Fitting a minibinder to a charged helical surface

A protein surface that mixes small hydrophobic patches with charged and polar side chains is awkward to bind. A partner has to cover the greasy parts while compensating each polar group for the water it displaces. Our site, on reactive intermediate/imine deaminase, poses that problem across its helices and neighboring loops. All structures and outcomes here are model predictions, not measurements.

The target sequence is: MREIIYTPSAPNPIGPYSQAVKTNSFIYLSGQIPVDPQNGMLVEADIVLQTKQVFANIAAVLEAAGSSFSKVVKTTVFLTDMNNFTGMNELYASYFDQDDAPARSTIQVSALPLGSLVEIEVIAEI

The starting binder, 86 residues long, is: DNEDLSFEEALAEFDELDLSEPLDELLDEVGEDELRDIEGRLRNGFLYIVATDDDGDRYVFIADADPNFVYLTRNSKLVKPARANR

Here is the predicted structure of the unmutated complex.
């Protein structure tokens, strides 16, 4: 049975998707962009501030699903400019143990919603 | 939630997080006397200082109490972190 995850502490879905879907074994999070859930606005265009907000949003959804960063097994990082890899990665590194980090893909895309610099989607264990 | 802080107020907030030393290191490296319009911001729990220089470059000093870093960005891109000491 699938469980739909929702929290007001992460951005509300603005279309036909859920913040996360929980199955018997895994939690699948929608890609998180750096929107402030309190006002619905994108945070300032700064790779460090935006990456922090993305991780705050991921943290909120994981908590609502009963999971944590230590249970994340896969991440996918989308950047609009690969020159922002270092700034993203400095923040990213603080959320995962080096010896137990999830599998990761990082790719550059032409655009992200609302002009975001970064988007991250996550798969975690229960 | 959101509020603007004077530079002095922001310094006090960085001090409360034990981040004064890495912040001072970055301010010295950039040259605090070269910065204009220095003010603090508190946004959705994020504490940071914004400033510009005479060339119009924008600097942001971003607090991160875990793992005790201050990040410096220039024109939206990371320059470097500074870490609270050992």
């Amino acid at each position: 049975m699938r469980e739909i995850i929702y929290t007001p502490s992460a951005p509300n879905p603005i279309g036909p998707y859920s913040q996360a879907v929980k199955t018997n074994s895994f939690i699948y999070l929608s890609g998180q962009i750096p929107v402030d859930p309190q006002n619905g606005m994108l945070v300032e265009a700064d790779i460090v501030l935006q990456t922090k907000q993305v991780f705050a949003n991921i943290a909120a959804v994981l908590e609502a699903a009963g999971s944590s960063f230590s249970k994340v097994v896969k991440t996918t990082v989308f950047l609009t400019d690969m020159n922002n890899f270092t700034g993203m990665n400095e923040l990213y590194a603080s959320y995962f143990d080096q010896d137990d980090a999830p599998a990761r893909s990082t790719i550059q895309v032409s655009a992200l919603p609302l002009g975001s610099l970064v988007e991250i989607e996550v798969i975690a264990e229960i | 939630d959101n509020e603007d802080l004077s530079f002095e107020e922001a310094l006090a907030e960085f001090d409360e997080l034990d981040l004064s030393e890495p912040l001072d290191e970055l301010l010295d490296e950039v040259g605090e006397d070269e910065l204009r319009d220095i003010e603090g911001r508190l946004r959705n729990g994020f504490l940071y200082i914004v400033a510009t220089d005479d060339d119009g470059d924008r600097y942001v000093f971003i607090a991160d109490a875990d793992p005790n870093f201050v990040y410096l960005t220039r024109n939206s891109k990371l320059v470097k972190p500074a870490r609270a000491n050992r």

The binder lays a beta sheet against the target. Its Phe46, Tyr48, Ile62, Tyr71 and Leu78 cover the area around target Val48, Leu49, Lys52 and Leu91, with hydrogen bonds and salt bridges nearby. Each trial mutates the current lead, meaning the best binder so far.

Trial 1 makes Y71W and S76T. Binder Tyr71 rests on target Val48 and Leu91, while Ser76, in a binder loop, hydrogen-bonds to the target backbone at Ala45 and Ile47. The calculation strongly disfavors the pair, and the model cannot place the variant with confidence. A larger ring or a branched loop residue may crowd the interface, but we cannot tell which matters.

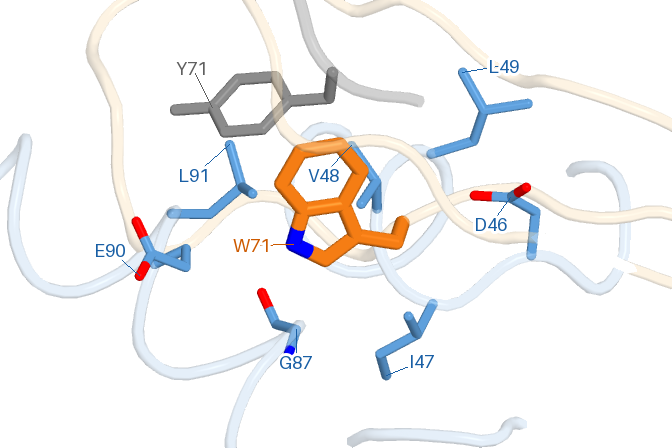
Y71W is overlaid on the earlier pose, with the old side chain gray, the new one orange, and target residues including Val48 and Leu91 blue. The close-ups each come from a single predicted structure, whose polar contacts are dashed; only those that persist from model to model count as bonds in the text.

Trial 2 tries P67L and L78M. Binder Pro67 has no lasting contact, whereas Leu78 lies against target Val48, Thr86, Gly87 and Glu90. By the model, this variant is far less likely to bind. No reliable pose emerges. Perhaps the loop needs proline's stiffness, or flexible methionine fits less well than leucine.

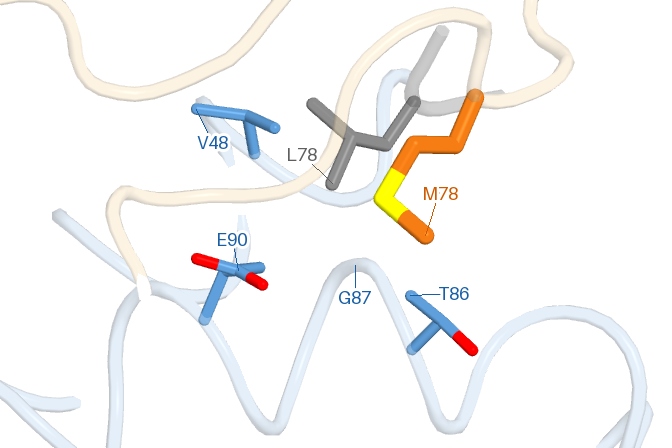
L78M is superimposed on the earlier pose beside target Val48, Thr86, Gly87 and Glu90.

Trial 3 combines S76G and K77R. The serine bonds to the backbone of target Ala45 and Ile47, and the lysine forms a salt bridge with target Asp81. These mutations are expected to help, and both enter the current lead. Gly76 gives up the Ala45 bond but keeps the one to Ile47, which needs no side chain. Arg77 retains the bridge and adds a hydrogen bond to target Asn84. Arginine's broader array of donors could explain the gain, as could glycine easing the turn.

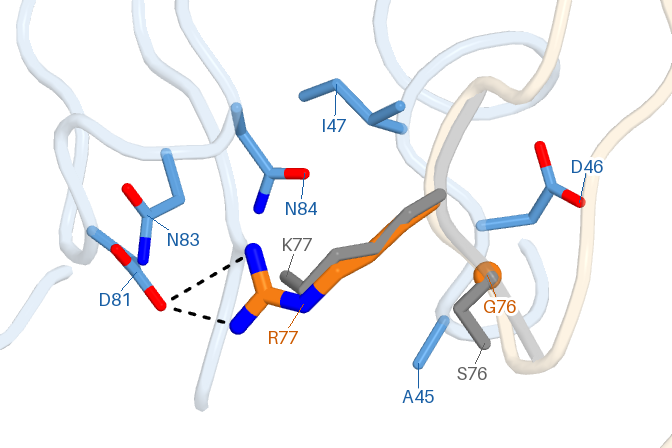
S76G and K77R appear with target Ala45, Ile47, Asp81 and Asn84.

Trial 4 introduces N44H and L78S. Binder Asn44 touches target Asp36 and hydrogen-bonds to Gln53, while binder Leu78 now covers target Thr86, Gly87 and Glu90. The changes are expected to hurt badly, and the binding geometry becomes uncertain. Serine probably covers too little of that helix, and histidine may not reproduce the amide's hydrogen bond.

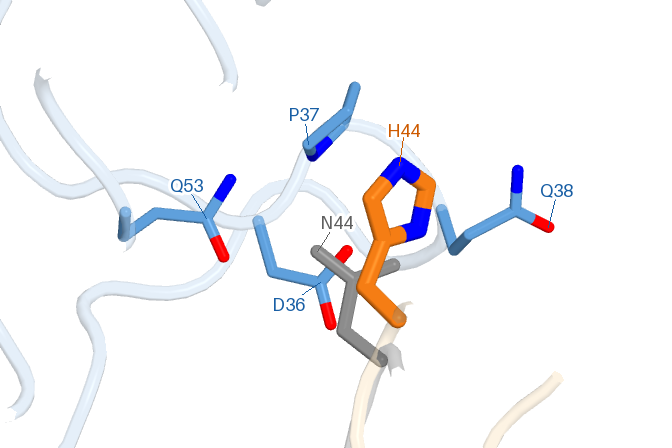
N44H is shown near target Asp36, Pro37, Gln38 and Gln53.

Trial 5 makes V60I and F69K. Binder Val60 only grazes target Asp46 and Leu49, and binder Phe69 has no persistent partner. The calculation strongly favors this variant, which becomes the current lead. Ile60, one carbon larger, settles against Asp46 and Leu49, and Lys69 forms a salt bridge with target Glu90. Closer packing and a new charge pair are both plausible causes, and this trial does not separate them.

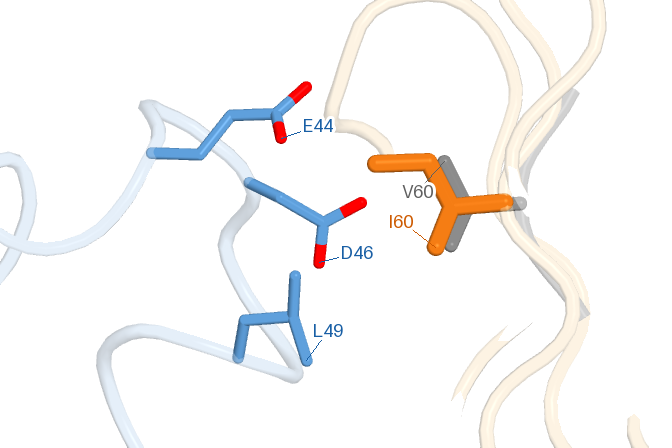
V60I is shown with target Glu44, Asp46 and Leu49.

Trial 6 brings R77Y and P81V. Binder Arg77 engages target Asp81 and Asn84, while binder Pro81 just brushes target Glu90. The result is more likely to bind, by the model, and both mutations are kept. Tyr77 hydrogen-bonds to target Asp81 and lies across it, Asn83 and Asn84. The binder's Val81 and Tyr71 both now press against Glu90. A salt bridge has been traded for broader contact, perhaps profitably because tyrosine offers a flat ring along with a hydrogen-bond donor, though valine may share the credit.

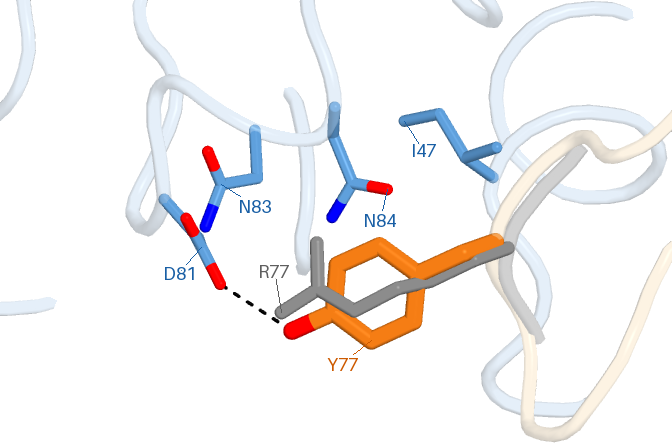
R77Y appears beside target Ile47, Asp81, Asn83 and Asn84.

Trial 7 pairs K69E with L78F. The lysine bridges to target Glu90, and the leucine sits on target Thr86, Gly87 and Glu90. This combination is disfavored by the calculation. Phe78 keeps the same neighbors, but Glu69 loses its partner, and binder Tyr71, Val81 and Arg83 also let go of Glu90. A bridge from binder Asp64 to target Lys52 returns without making up the loss. Repulsion between the glutamates is a likely cause, although the bulkier ring could also shift the sheet.

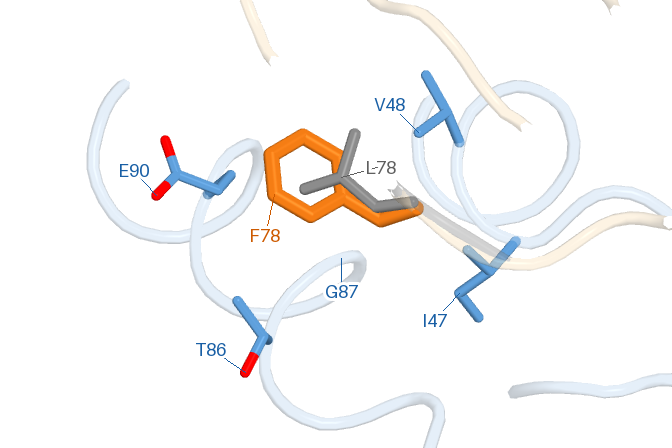
L78F is drawn with target residues including Thr86, Gly87 and Glu90.

Trial 8 tests N44M and D64N. The asparagine contacts target Asp36 and Gln53, and the aspartate only skims target Lys52 and Leu91 in the current lead. Binding becomes much less likely, by the model, with no dependable pose to inspect. Methionine lacks the amide that bonded to Gln53, and neutralizing the aspartate may remove an attraction to Lys52.

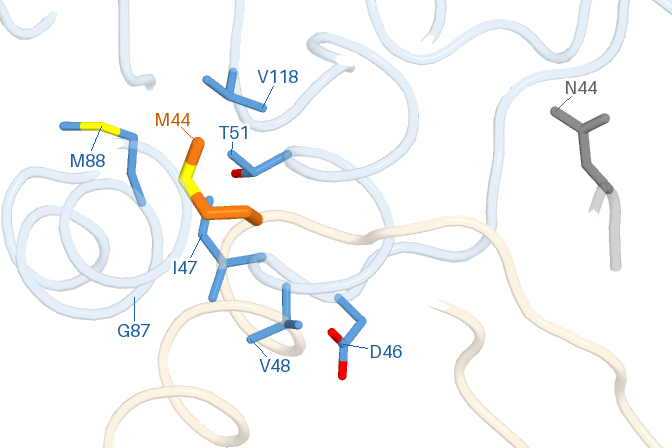
N44M is overlaid on the earlier pose, with target residues including Asp46, Ile47, Val48 and Met88.

Trial 9 makes F46L and K69R. Binder Phe46 leans on target Lys52 and Gln53, and binder Lys69 pairs with target Glu90. Together the mutations are expected to hurt. Arg69 preserves the salt bridge, but Leu46 no longer reaches Gln53, and Lys52 loses its packing with binder Ile62 while pairing with binder Asp64. This suggests that the broad aromatic face supports packing that leucine cannot.

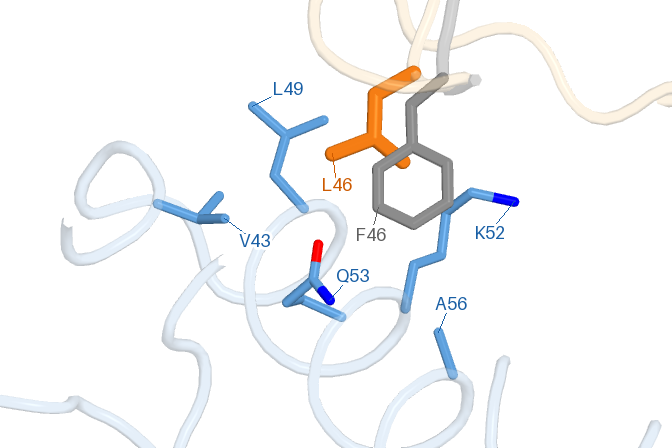
F46L is shown among target Leu49, Lys52, Gln53 and Ala56.

Trial 10 combines Y48F and I62M. Binder Tyr48 touches target Leu49, and binder Ile62 nestles among target Val48, Leu49 and Lys52. The calculation heavily disfavors the variant and finds no convincing placement for it. Both changes look conservative, but one removes a hydroxyl and the other replaces a branched, strand-friendly side chain at the center of the interface. Either could be responsible.

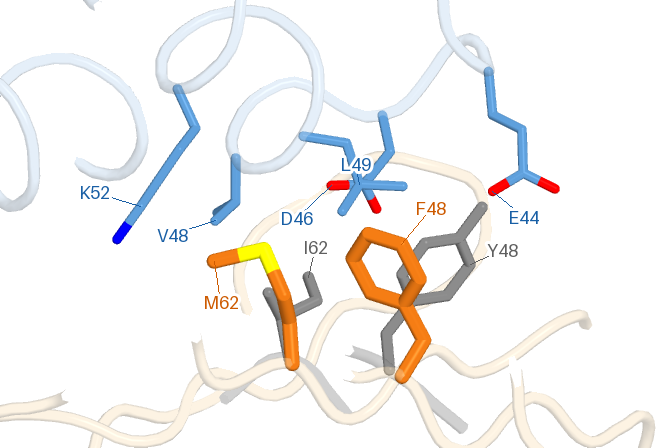
I62M and Y48F appear with target Glu44, Val48, Leu49 and Lys52.

Trial 11 tries N2D and I62R. Binder Asn2 has only glancing contact with target Asp36 and Asn39, while the isoleucine covers target Val48, Leu49 and Lys52. By the model, this design is far less likely to bind, and its pose is unresolved. Arginine would put a positive charge against hydrophobic side chains and beside a lysine, making it the more natural suspect.

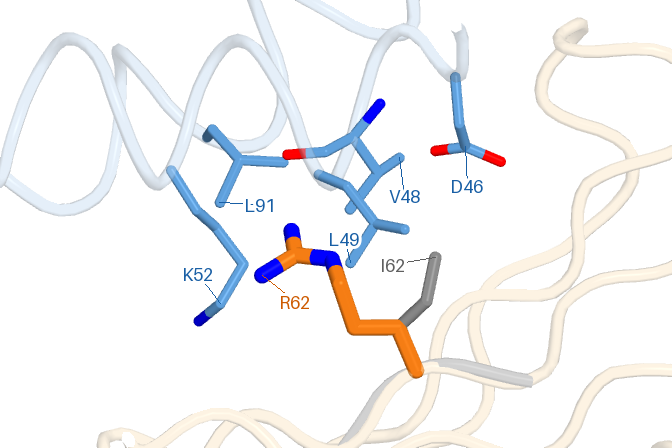
I62R is superimposed on the earlier pose near target Val48, Leu49 and Lys52.

Trial 12 introduces A63N and R83A. Binder Ala63 scarcely meets target Lys52, and binder Arg83 forms a salt bridge with target Glu90. The calculation disfavors the pair. Asn63 stays marginal, and Ala83 makes no stable contact. Binder Asn44 also loses its bond to target Gln53, although binder Arg41 regains a bridge to target Glu44. Losing positive charge beside Glu90 plausibly contributes.

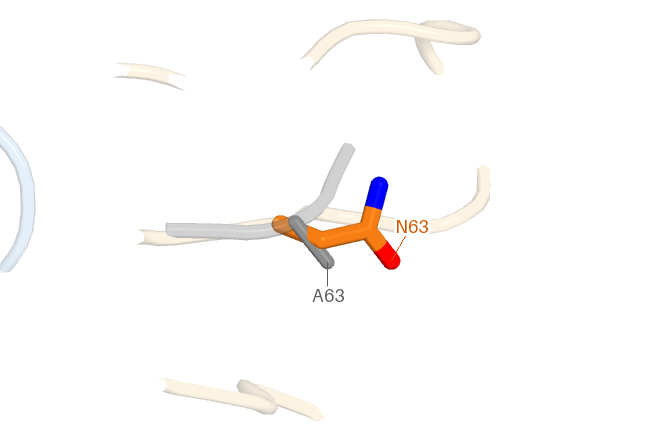
A63N is shown with no target residue near enough to draw.

Trial 13 pairs F46L with Y77D. The phenylalanine lies on target Lys52 and Gln53, and the tyrosine on target Asp81, Asn83 and Asn84. These mutations are expected to hurt greatly. Leu46 shows the same losses as in trial 9, and Asp77 only grazes target Ile47 and Asn84. The larger penalty here may come from removing the ring and placing an acid near Asp81.

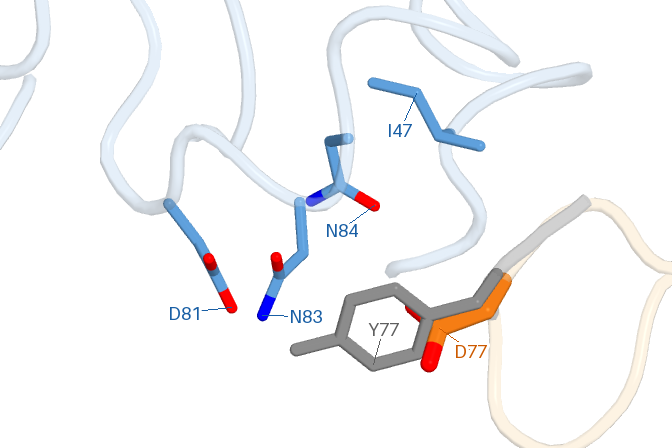
Y77D is drawn beside target Ile47, Asp81, Asn83 and Asn84.

Trial 14 makes A12E and I60V. Ala12, in a binder helix, has no regular contact, and binder Ile60 rests against target Asp46 and Leu49. The calculation is essentially indifferent, so the current lead stays. Glu12 finds no partner, and Val60 returns to light contact. That hints that F69K supplied most of the gain in trial 5, although the other changes make the comparison imperfect.

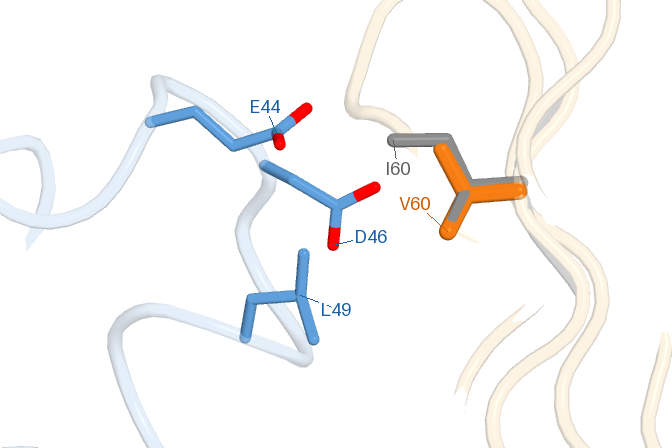
I60V appears with target Glu44, Asp46 and Leu49.

Trial 15 tests N44G and D64E. Binder Asn44 meets target Asp36 and Gln53, while binder Asp64 lightly touches target Lys52 and Leu91. The variant is strongly disfavored by the calculation, which yields no trustworthy pose. Like histidine and methionine, glycine removes the amide at position 44, a suggestive pattern even though each came with a second mutation.

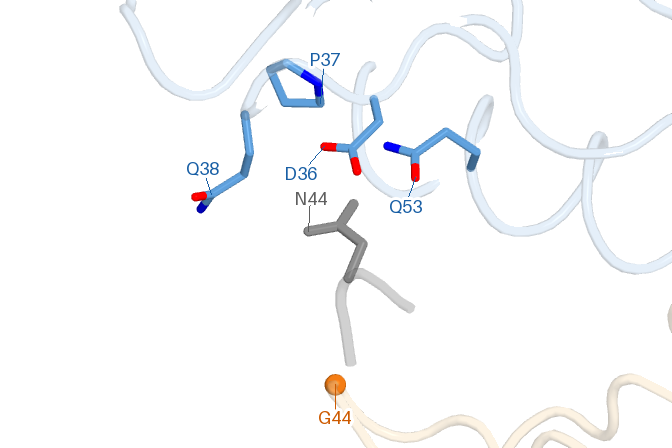
N44G is overlaid on the earlier pose beside target Asp36, Pro37, Gln38 and Gln53.

Trial 16 combines A63Q and G76K. The alanine sits just within reach of target Lys52, and the glycine shares a backbone hydrogen bond with target Ile47. The model makes this variant less likely to bind. Gln63 remains peripheral, while Lys76 keeps the bond and adds contact with target Ala45, so the contacts do not explain the result. The loop may simply bend more comfortably with glycine.

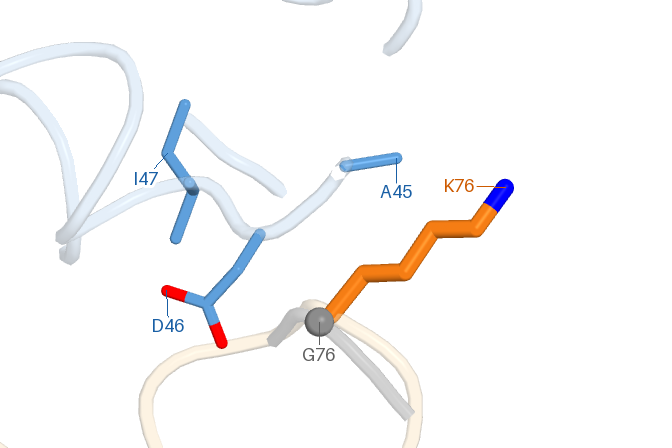
G76K is shown with target Ala45, Asp46 and Ile47.

The best design overall is therefore the one from trial 6, which the calculation strongly favors over the start and places with confidence. Relative to the start, it carries V60I, F69K, S76G, K77Y and P81V.

Its sequence is: DNEDLSFEEALAEFDELDLSEPLDELLDEVGEDELRDIEGRLRNGFLYIVATDDDGDRYIFIADADPNKVYLTRNGYLVKVARANR

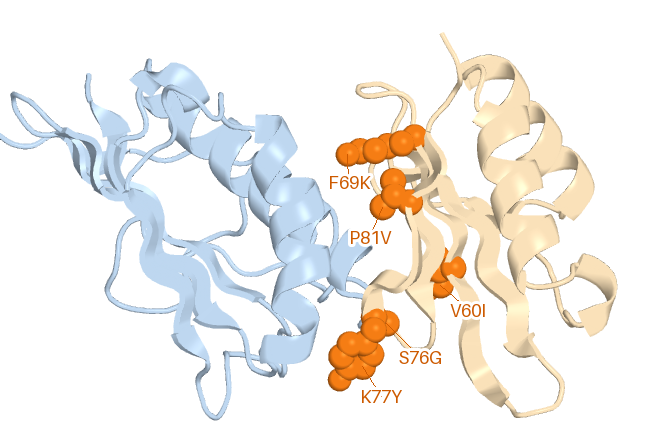
The whole final complex shows the target in pale blue, the binder in pale orange, and side chains changed from the start as orange spheres.

What, then, does this target want? At the center, the predictions favor hydrophobic and aromatic cover for target Val48, Leu49, Lys52 and Leu91, supplied by binder Ile62, Phe46, Tyr48 and Tyr71. Binder Leu78 extends that cover over target Gly87, and binder position 60 appears to accept either isoleucine or valine.

Around the rim, they favor positive side chains at binder positions 69 and 83 facing target Glu90, with binder Val81 packed alongside. They also favor a tyrosine at 77 over target Asp81, Asn83 and Asn84, a glycine at 76 against the target backbone, and an asparagine at 44 bonded to target Gln53. Binder Arg58 and Thr73 meet target Glu44 and Asp46, respectively, though neither is varied in these trials.

Because the mutations come in pairs, these individual preferences remain inferences. With that caution, the predictions argue against acids facing the target's acids, charge in the hydrophobic center, and reshaping the central packing residues, even with substitutions that look conservative.